# Fitting a nanobody to succinate dehydrogenase assembly factor 2

A surface that mixes exposed hydrophobic groups with charged ones poses a double problem: a binder must cover the former without stranding the latter away from water or hydrogen-bond partners. The target here, succinate dehydrogenase assembly factor 2 from Algiphilus, offered such a site, largely helical, with tryptophan, tyrosine and methionine alongside glutamate and arginine.

Target sequence: MRRYTGRMTDTSIPRELRWRLRRGMKELDLVLTRWAEDCYAEASDESRQAFHALLDQEDPDLWSWLMGYRPPPPGVIADMIDDLRRYR

Starting nanobody (VHH): EVQLLESGGGEVQPGGSLRLSCAASGFTISKYITSWYRQAPGKQREWVSTILSGGTTYYAESVKGRFTISRDNAKNTLYLQMSSLRAEDTAVYYCAKIDLAFIINSERYASWGQGTLVTVKP

All structures and binding effects described here were computed, and none was measured in an experiment. Residues are numbered sequentially along each chain, not by an antibody scheme.

In the starting model, the binder's Ile33, Leu52 and Leu100 lay against target Glu27 and Trp63, while its Trp47, Thr50 and Tyr58 met target Tyr69. CDR3 extended to target Val31, Arg85 and Arg86. A script chose the swaps, and each variant was built on and compared with the incumbent, the best design so far.

## 1. Positions 100 and 101

With p.Leu100Gly and p.Ala101Pro in CDR3, predicted binding was reduced. Leu100 had rested on target Glu27 and Trp63, and Ala101 had grazed target Arg34 and Arg88. The variant could not be placed reliably, but glycine removes the packing side chain and proline constrains the backbone, so either could have been responsible.

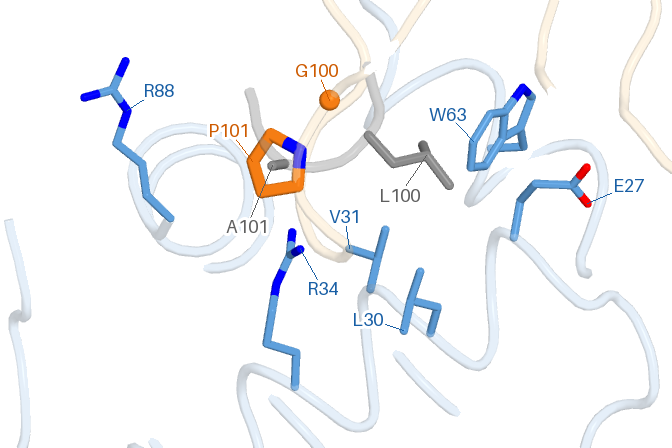
The swaps p.Leu100Gly and p.Ala101Pro are overlaid on the earlier pose near target Glu27, Arg34 and Trp63, with old side chains gray, new ones orange and target residues blue. Each close-up shows one of several predicted models, with close polar atoms joined by dashes; only those that persist from model to model count as bonds in the text.

## 2. Positions 58, 101 and 104

After p.Tyr58Phe, p.Ala101Pro and p.Ile104Pro, computed binding went down. Tyr58 in CDR2 had contacted target Trp63 and Tyr69, and Ile104 had lain along target Arg85 and Arg86. No dependable pose emerged. Since phenylalanine keeps the ring, the two CDR3 prolines seemed the likelier cause.

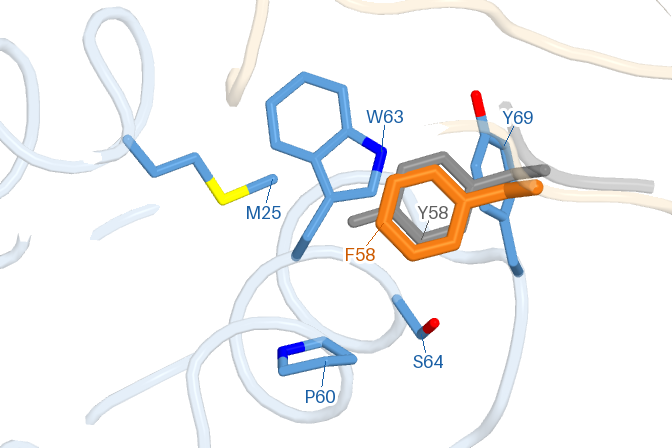
The swap p.Tyr58Phe is shown with target Pro60, Trp63 and Tyr69.

## 3. Positions 53 and 102

Pairing p.Ser53Arg with p.Phe102Tyr lowered predicted affinity. Ser53 in CDR2 had hydrogen-bonded to target Glu27 through both backbone and side chain, whereas Phe102 had only brushed target Arg88. Arginine complements glutamate in charge but may have been too long for this close arrangement; the new geometry was uncertain.

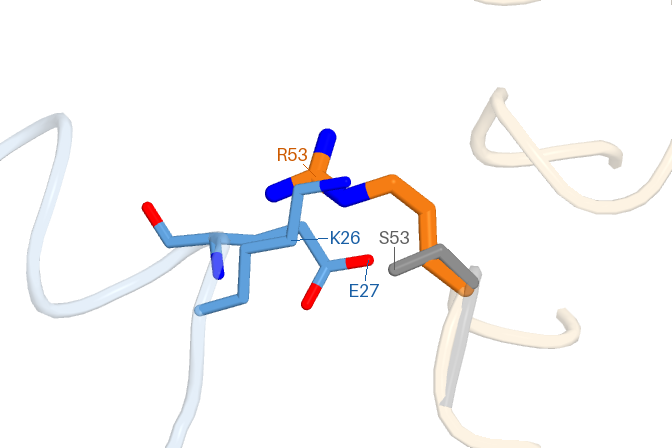
The swap p.Ser53Arg is overlaid on the earlier pose beside target Lys26 and Glu27.

## 4. Positions 33, 50 and 104

The predicted effect of p.Ile33Val, p.Thr50Met and p.Ile104Tyr was negative. Thr50 in CDR2 had hydrogen-bonded to target Tyr69, and methionine lacks its hydroxyl. Tyrosine also added bulk near target Arg85 and Arg86. Without a trustworthy pose, neither explanation could be singled out.

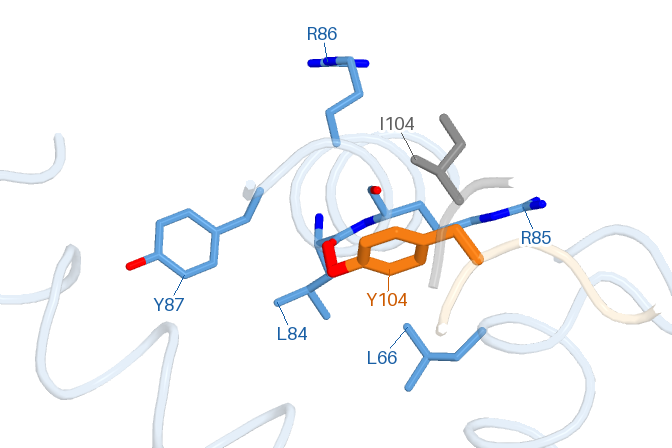
The swap p.Ile104Tyr appears with target Leu66, Arg85 and Arg86.

## 5. Positions 33 and 98

With p.Ile33Val in CDR1 and p.Ile98Leu in CDR3, predicted binding was improved. The smaller Val33 stayed against target Glu27 but no longer reached Trp63 in this model. Leu98 lightly touched target Met67, where Ile98 had made no steady contact. These small changes did not clearly explain the gain. Both swaps were carried forward.

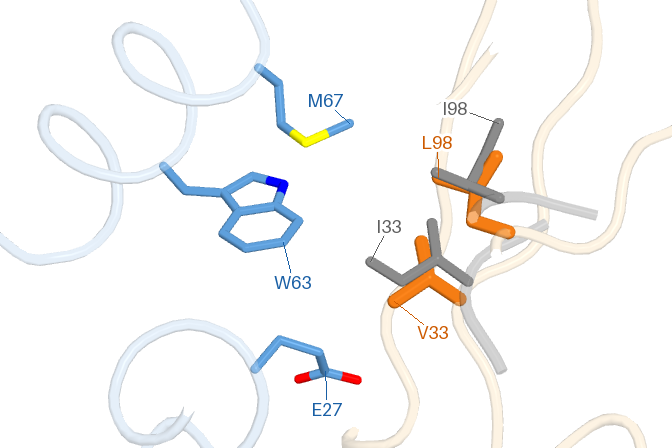
The swaps p.Ile33Val and p.Ile98Leu are shown with target Glu27, Trp63 and Met67.

## 6. Positions 33, 101 and 106

The variant carrying p.Val33Ile, p.Ala101Pro and p.Ser106Asn was far inferior by the score. It gave no reliable complex. In the incumbent, the backbone of Ala101 hydrogen-bonded to target Arg34, and Ser106 skimmed target Met67. Proline may have bent the loop away from that bond; it had now appeared in three losing variants, though never alone.

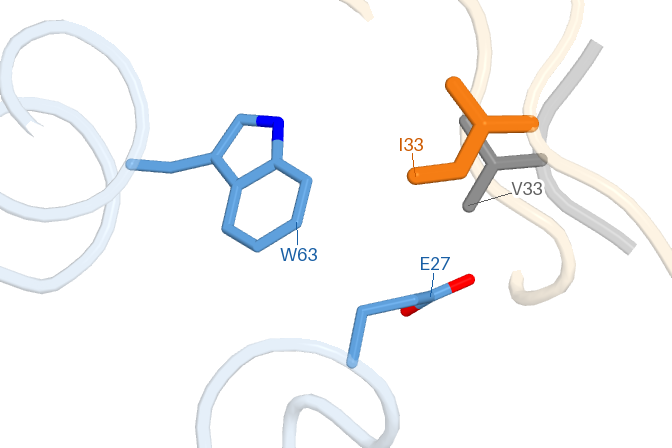
The swap p.Val33Ile is drawn beside target Glu27 and Trp63.

## 7. Positions 104, 105 and 106

When CDR3 received p.Ile104Gln, p.Asn105Tyr and p.Ser106Tyr, computed binding went up. Ile104 had leaned on target Arg85; Gln104 lay against both Arg85 and Arg86 and formed a backbone-to-backbone hydrogen bond with the former. Tyr106 packed against target Met67 and hydrogen-bonded to its backbone, while Tyr105 found no steady partner.

A tyrosine ring can cover methionine while carrying a hydroxyl much farther than serine can, which plausibly contributed. All three swaps entered the incumbent together.

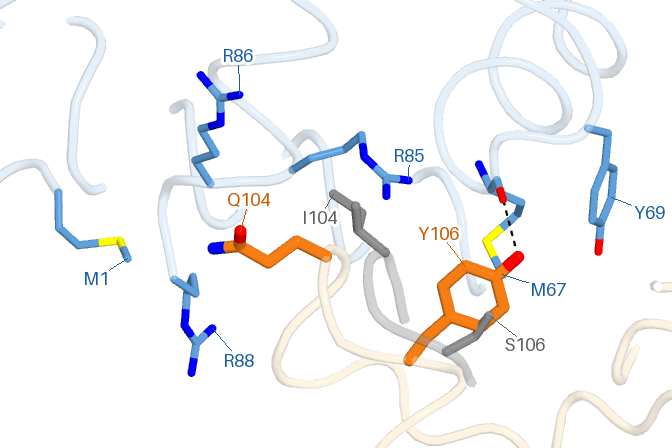
The swaps p.Ile104Gln and p.Ser106Tyr are shown near target Met67, Arg85 and Arg86, with the old binder overlaid on the new pose.

## 8. Positions 58 and 105

For p.Tyr58Leu with p.Tyr105Phe, predicted affinity was much lower. Tyr58 had nestled against target Pro60, Trp63 and Tyr69, but Leu58 only grazed Trp63 and Ser64, and the binder shifted. Its Phe105 now met target Arg88 and its Thr56 met target Pro60. In exchange, Leu100 lost target Arg34 and Met67, and Phe102 lost target Arg88. The flat ring at position 58 had probably helped orient the whole binder.

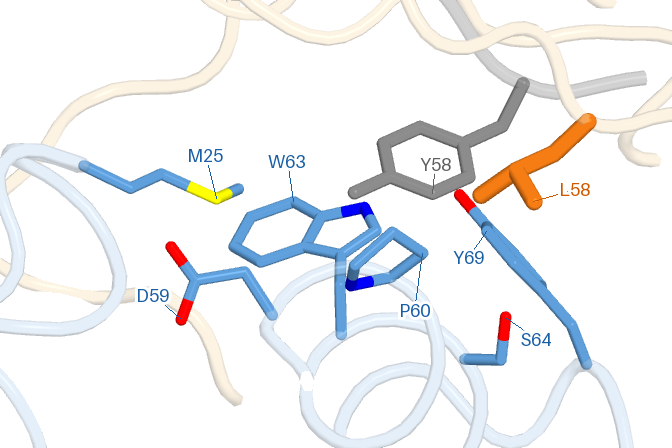
The swap p.Tyr58Leu appears with target Pro60, Trp63, Ser64 and Tyr69.

## 9. Positions 32, 56 and 104

Together, p.Tyr32Arg, p.Thr56Asp and p.Gln104Val greatly reduced predicted binding. Binder positions 32 and 56 had no steady target contact before or after. Val104 still touched target Arg85 but lost the backbone bond to it and the contact with Arg86. Elsewhere, Leu100, Phe102 and Ile103 let go of target Arg34, Arg88 and Arg85, respectively. Valine branches close to the backbone and may have unsettled the loop.

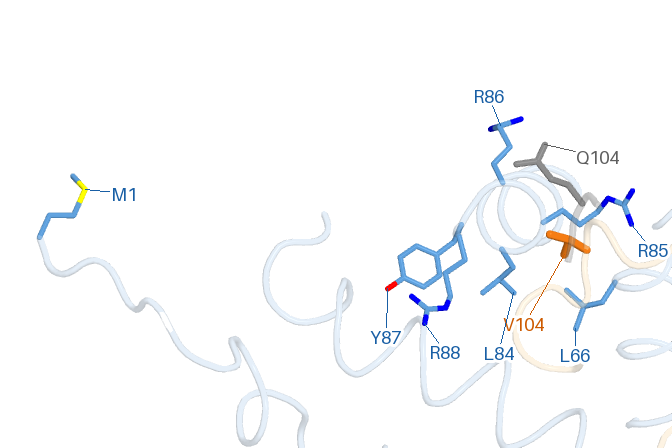
The swap p.Gln104Val is shown with target Arg85, Arg86 and Arg88.

## 10. Positions 101 and 106

With p.Ala101Glu and p.Tyr106Met, predicted binding was essentially unchanged. Glu101 kept the backbone bond to target Arg34 and added a salt bridge to Arg88. Met106 still lay on target Met67, without the hydrogen bond. Ile103 gained contact with target Met67, while Gln104 stopped packing against target Arg85. Gains and losses may have cancelled, and the incumbent stayed.

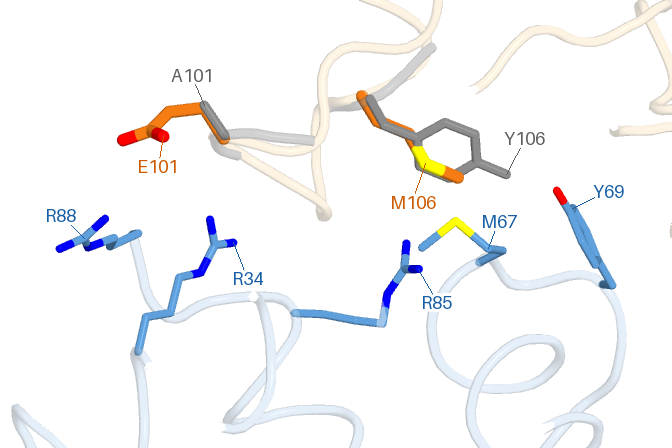
The swaps p.Ala101Glu and p.Tyr106Met are drawn with target Arg34, Met67 and Arg88.

## 11. Positions 52, 58 and 106

The predicted effect of p.Leu52Asn, p.Tyr58His and p.Tyr106His was strongly negative. Leu52 had covered target Met25 and Trp63, and the two tyrosines had covered target Pro60, Trp63, Met67 and Tyr69 between them. No convincing pose remained. More polar side chains presumably matched this hydrophobic surface poorly.

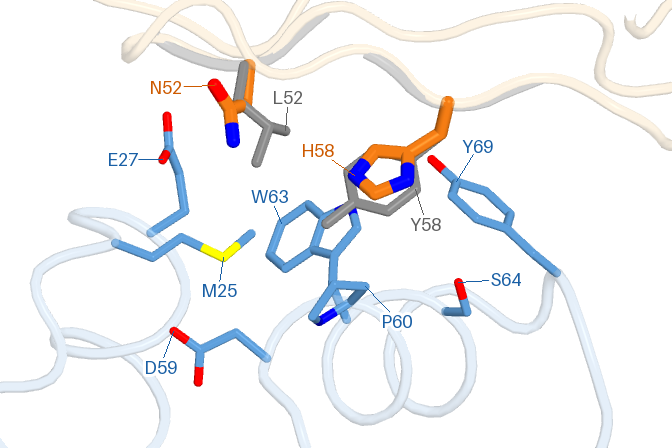
The swaps p.Tyr58His and p.Leu52Asn are overlaid on the earlier pose near target Met25, Pro60, Trp63 and Tyr69.

## 12. Positions 101 and 103

Following p.Ala101Gln and p.Ile103Asp, computed binding went down sharply. Ile103 had sat against target Val31 and Arg85; the new contacts could not be established. Because position 101 had accommodated the similarly sized glutamate, suspicion fell on Asp103, whose charge would be costly to bury against valine.

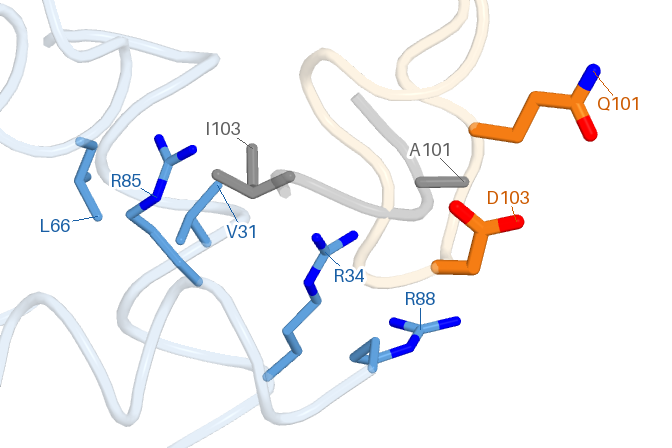
The swaps p.Ile103Asp and p.Ala101Gln are overlaid on the earlier pose beside target Val31, Arg34 and Arg85.

## 13. Positions 58 and 100

Combining p.Tyr58Arg and p.Leu100Tyr gave a variant far inferior by the score. Leu100 had fitted among target Glu27, Trp63 and Met67, with its backbone bonded to Arg34. Tyrosine may have crowded that space, while arginine put a flexible cation in place of the ring at binder position 58. The model offered no secure pose to check either idea.

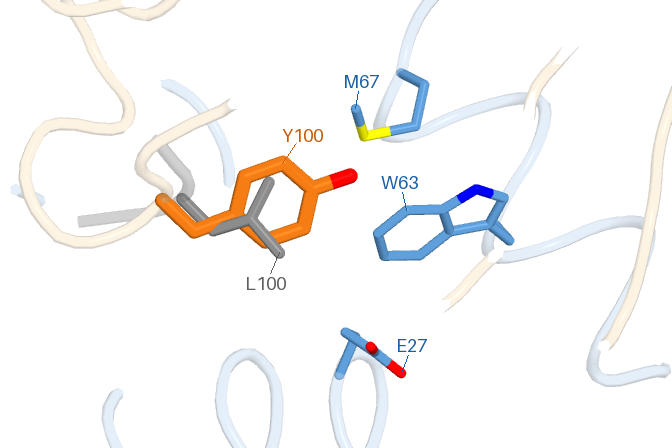
The swap p.Leu100Tyr is overlaid on the earlier pose with target Glu27, Trp63 and Met67.

## 14. Positions 104, 106 and 108

With p.Gln104Ile, p.Tyr106Asn and p.Arg108Asp, predicted affinity was far lower. The first two replaced the residues that had hydrogen-bonded to the target backbone at Arg85 and Met67, a plausible source of the loss. Binder Arg108 had made no steady contact, and the variant's placement was unresolved.

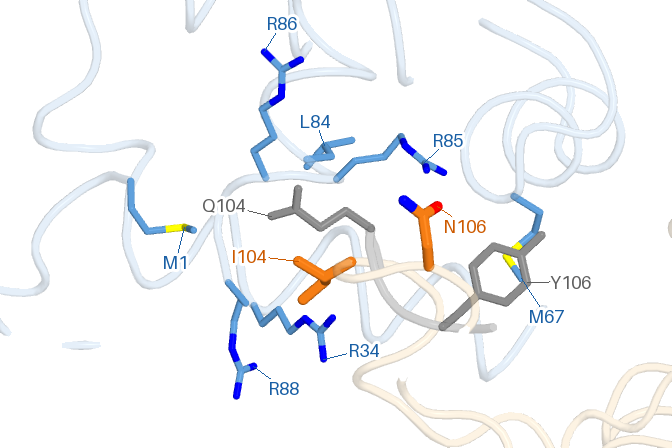
The swaps p.Gln104Ile and p.Tyr106Asn are overlaid on the earlier pose near target Met67, Arg85 and Arg86.

## 15. Positions 31, 103 and 104

The swaps p.Lys31Gln, p.Ile103Tyr and p.Gln104Asp reduced predicted binding severely. Lys31 in CDR1 had bonded to target Lys26 through its backbone, which glutamine could also do. Although no reliable pose resulted, Tyr103 may have been too bulky beside target Val31, or Asp104 too short to lie along target Arg85 and Arg86 despite its complementary charge.

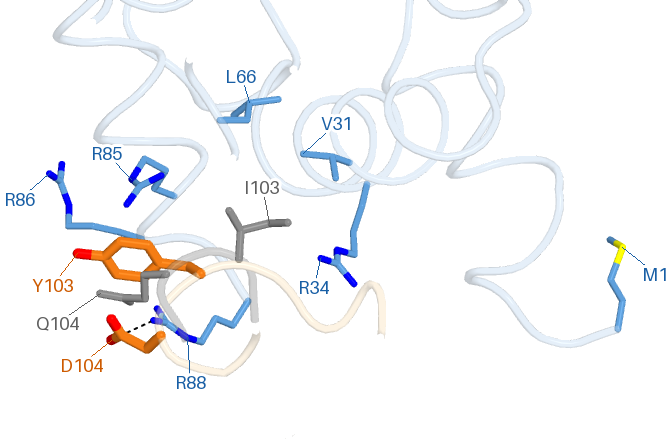
The swaps p.Ile103Tyr and p.Gln104Asp appear with target Val31, Arg85 and Arg86.

## 16. Positions 104 and 106

After p.Gln104Thr and p.Tyr106Ser, computed binding went down steeply. The complex could not be modelled with confidence. Both replacements are polar but shorter, suggesting that hydrogen-bonding groups were not enough without the reach to cover target Arg85, Arg86 and Met67.

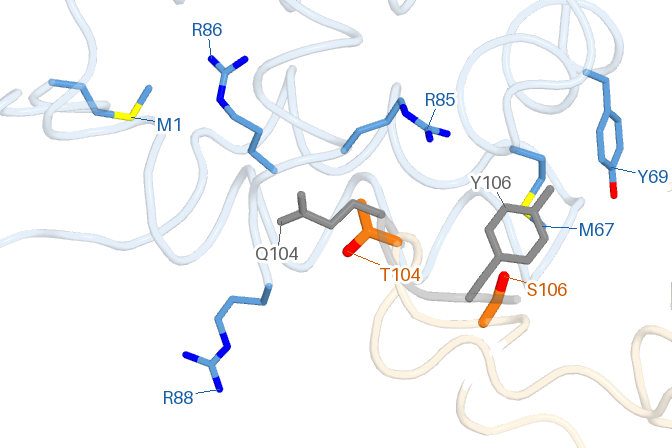
The swaps p.Gln104Thr and p.Tyr106Ser are shown with target Met67, Arg85 and Arg86.

## 17. Positions 31 and 56

The predicted effect of p.Lys31Asp and p.Thr56Asp was positive. Asp31 retained the backbone bond to target Lys26, and binder position 56 in CDR2 still had no steady partner, so the contacts did not explain the gain. Reversing a positive charge near that lysine may have helped electrostatically. Both swaps were kept.

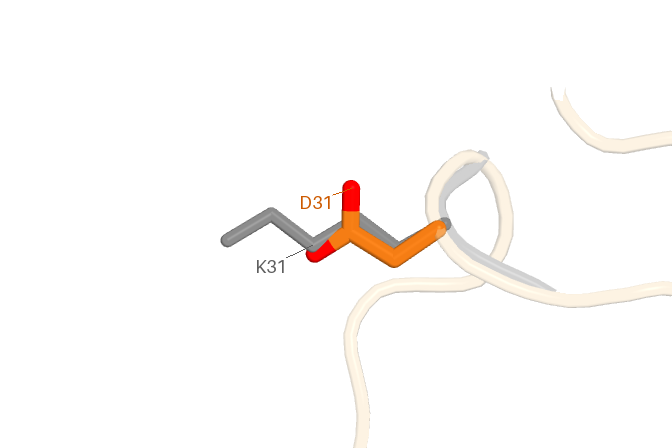
The swap p.Lys31Asp is shown with no target residue near enough to draw.

## What the target wants from a binder

Variant 17 was the best design overall, with a confidently modelled interface and predicted binding greatly improved over the start. It carried p.Lys31Asp, p.Ile33Val, p.Thr56Asp, p.Ile98Leu, p.Ile104Gln, p.Asn105Tyr and p.Ser106Tyr.

Final sequence: EVQLLESGGGEVQPGGSLRLSCAASGFTISDYVTSWYRQAPGKQREWVSTILSGGDTYYAESVKGRFTISRDNAKNTLYLQMSSLRAEDTAVYYCAKLDLAFIQYYERYASWGQGTLVTVKP

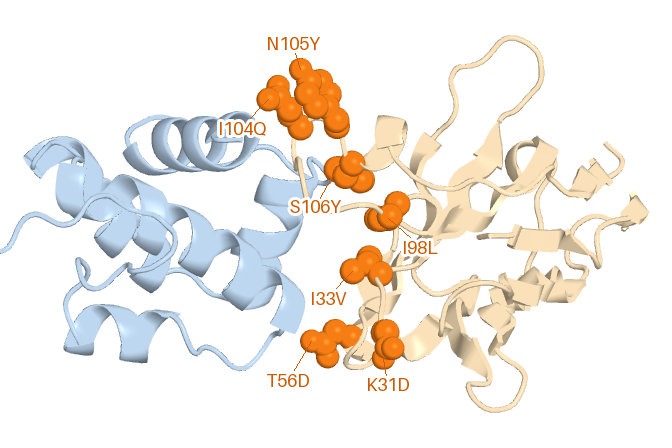
The whole final complex is shown with the target pale blue, the binder pale orange and side chains that differ from the start as orange spheres.

The predictions favored hydrophobic cover around target Trp63, supplied by aliphatic side chains at binder positions 33, 52 and 100 and an aromatic ring at 58. Beside these, the binder's small Ser53 hydrogen-bonded to target Glu27, and its Thr50 and Trp47 held target Tyr69.

In CDR3, they favored backbone bonds from positions 100 and 101 to target Arg34, isoleucine at 103 against target Val31, and glutamine at 104 along target Arg85 and Arg86. Position 106 suited a side chain long enough to cover target Met67: tyrosine, or methionine when paired with Glu101. Aspartates were favored as a pair at the binder's peripheral positions 31 and 56.

Because swaps always came in groups, the cautions remain inferences. The predictions disfavored variants with proline in CDR3, glycine or tyrosine at 100, a shorter or branched replacement for Gln104, or small polar residues on the hydrophobic patch. Opposite charge alone was a poor guide: variants with arginine at 53 or aspartate at 103 or 104 all lost predicted affinity, which suggested preserving shape and backbone hydrogen bonds before adding charge.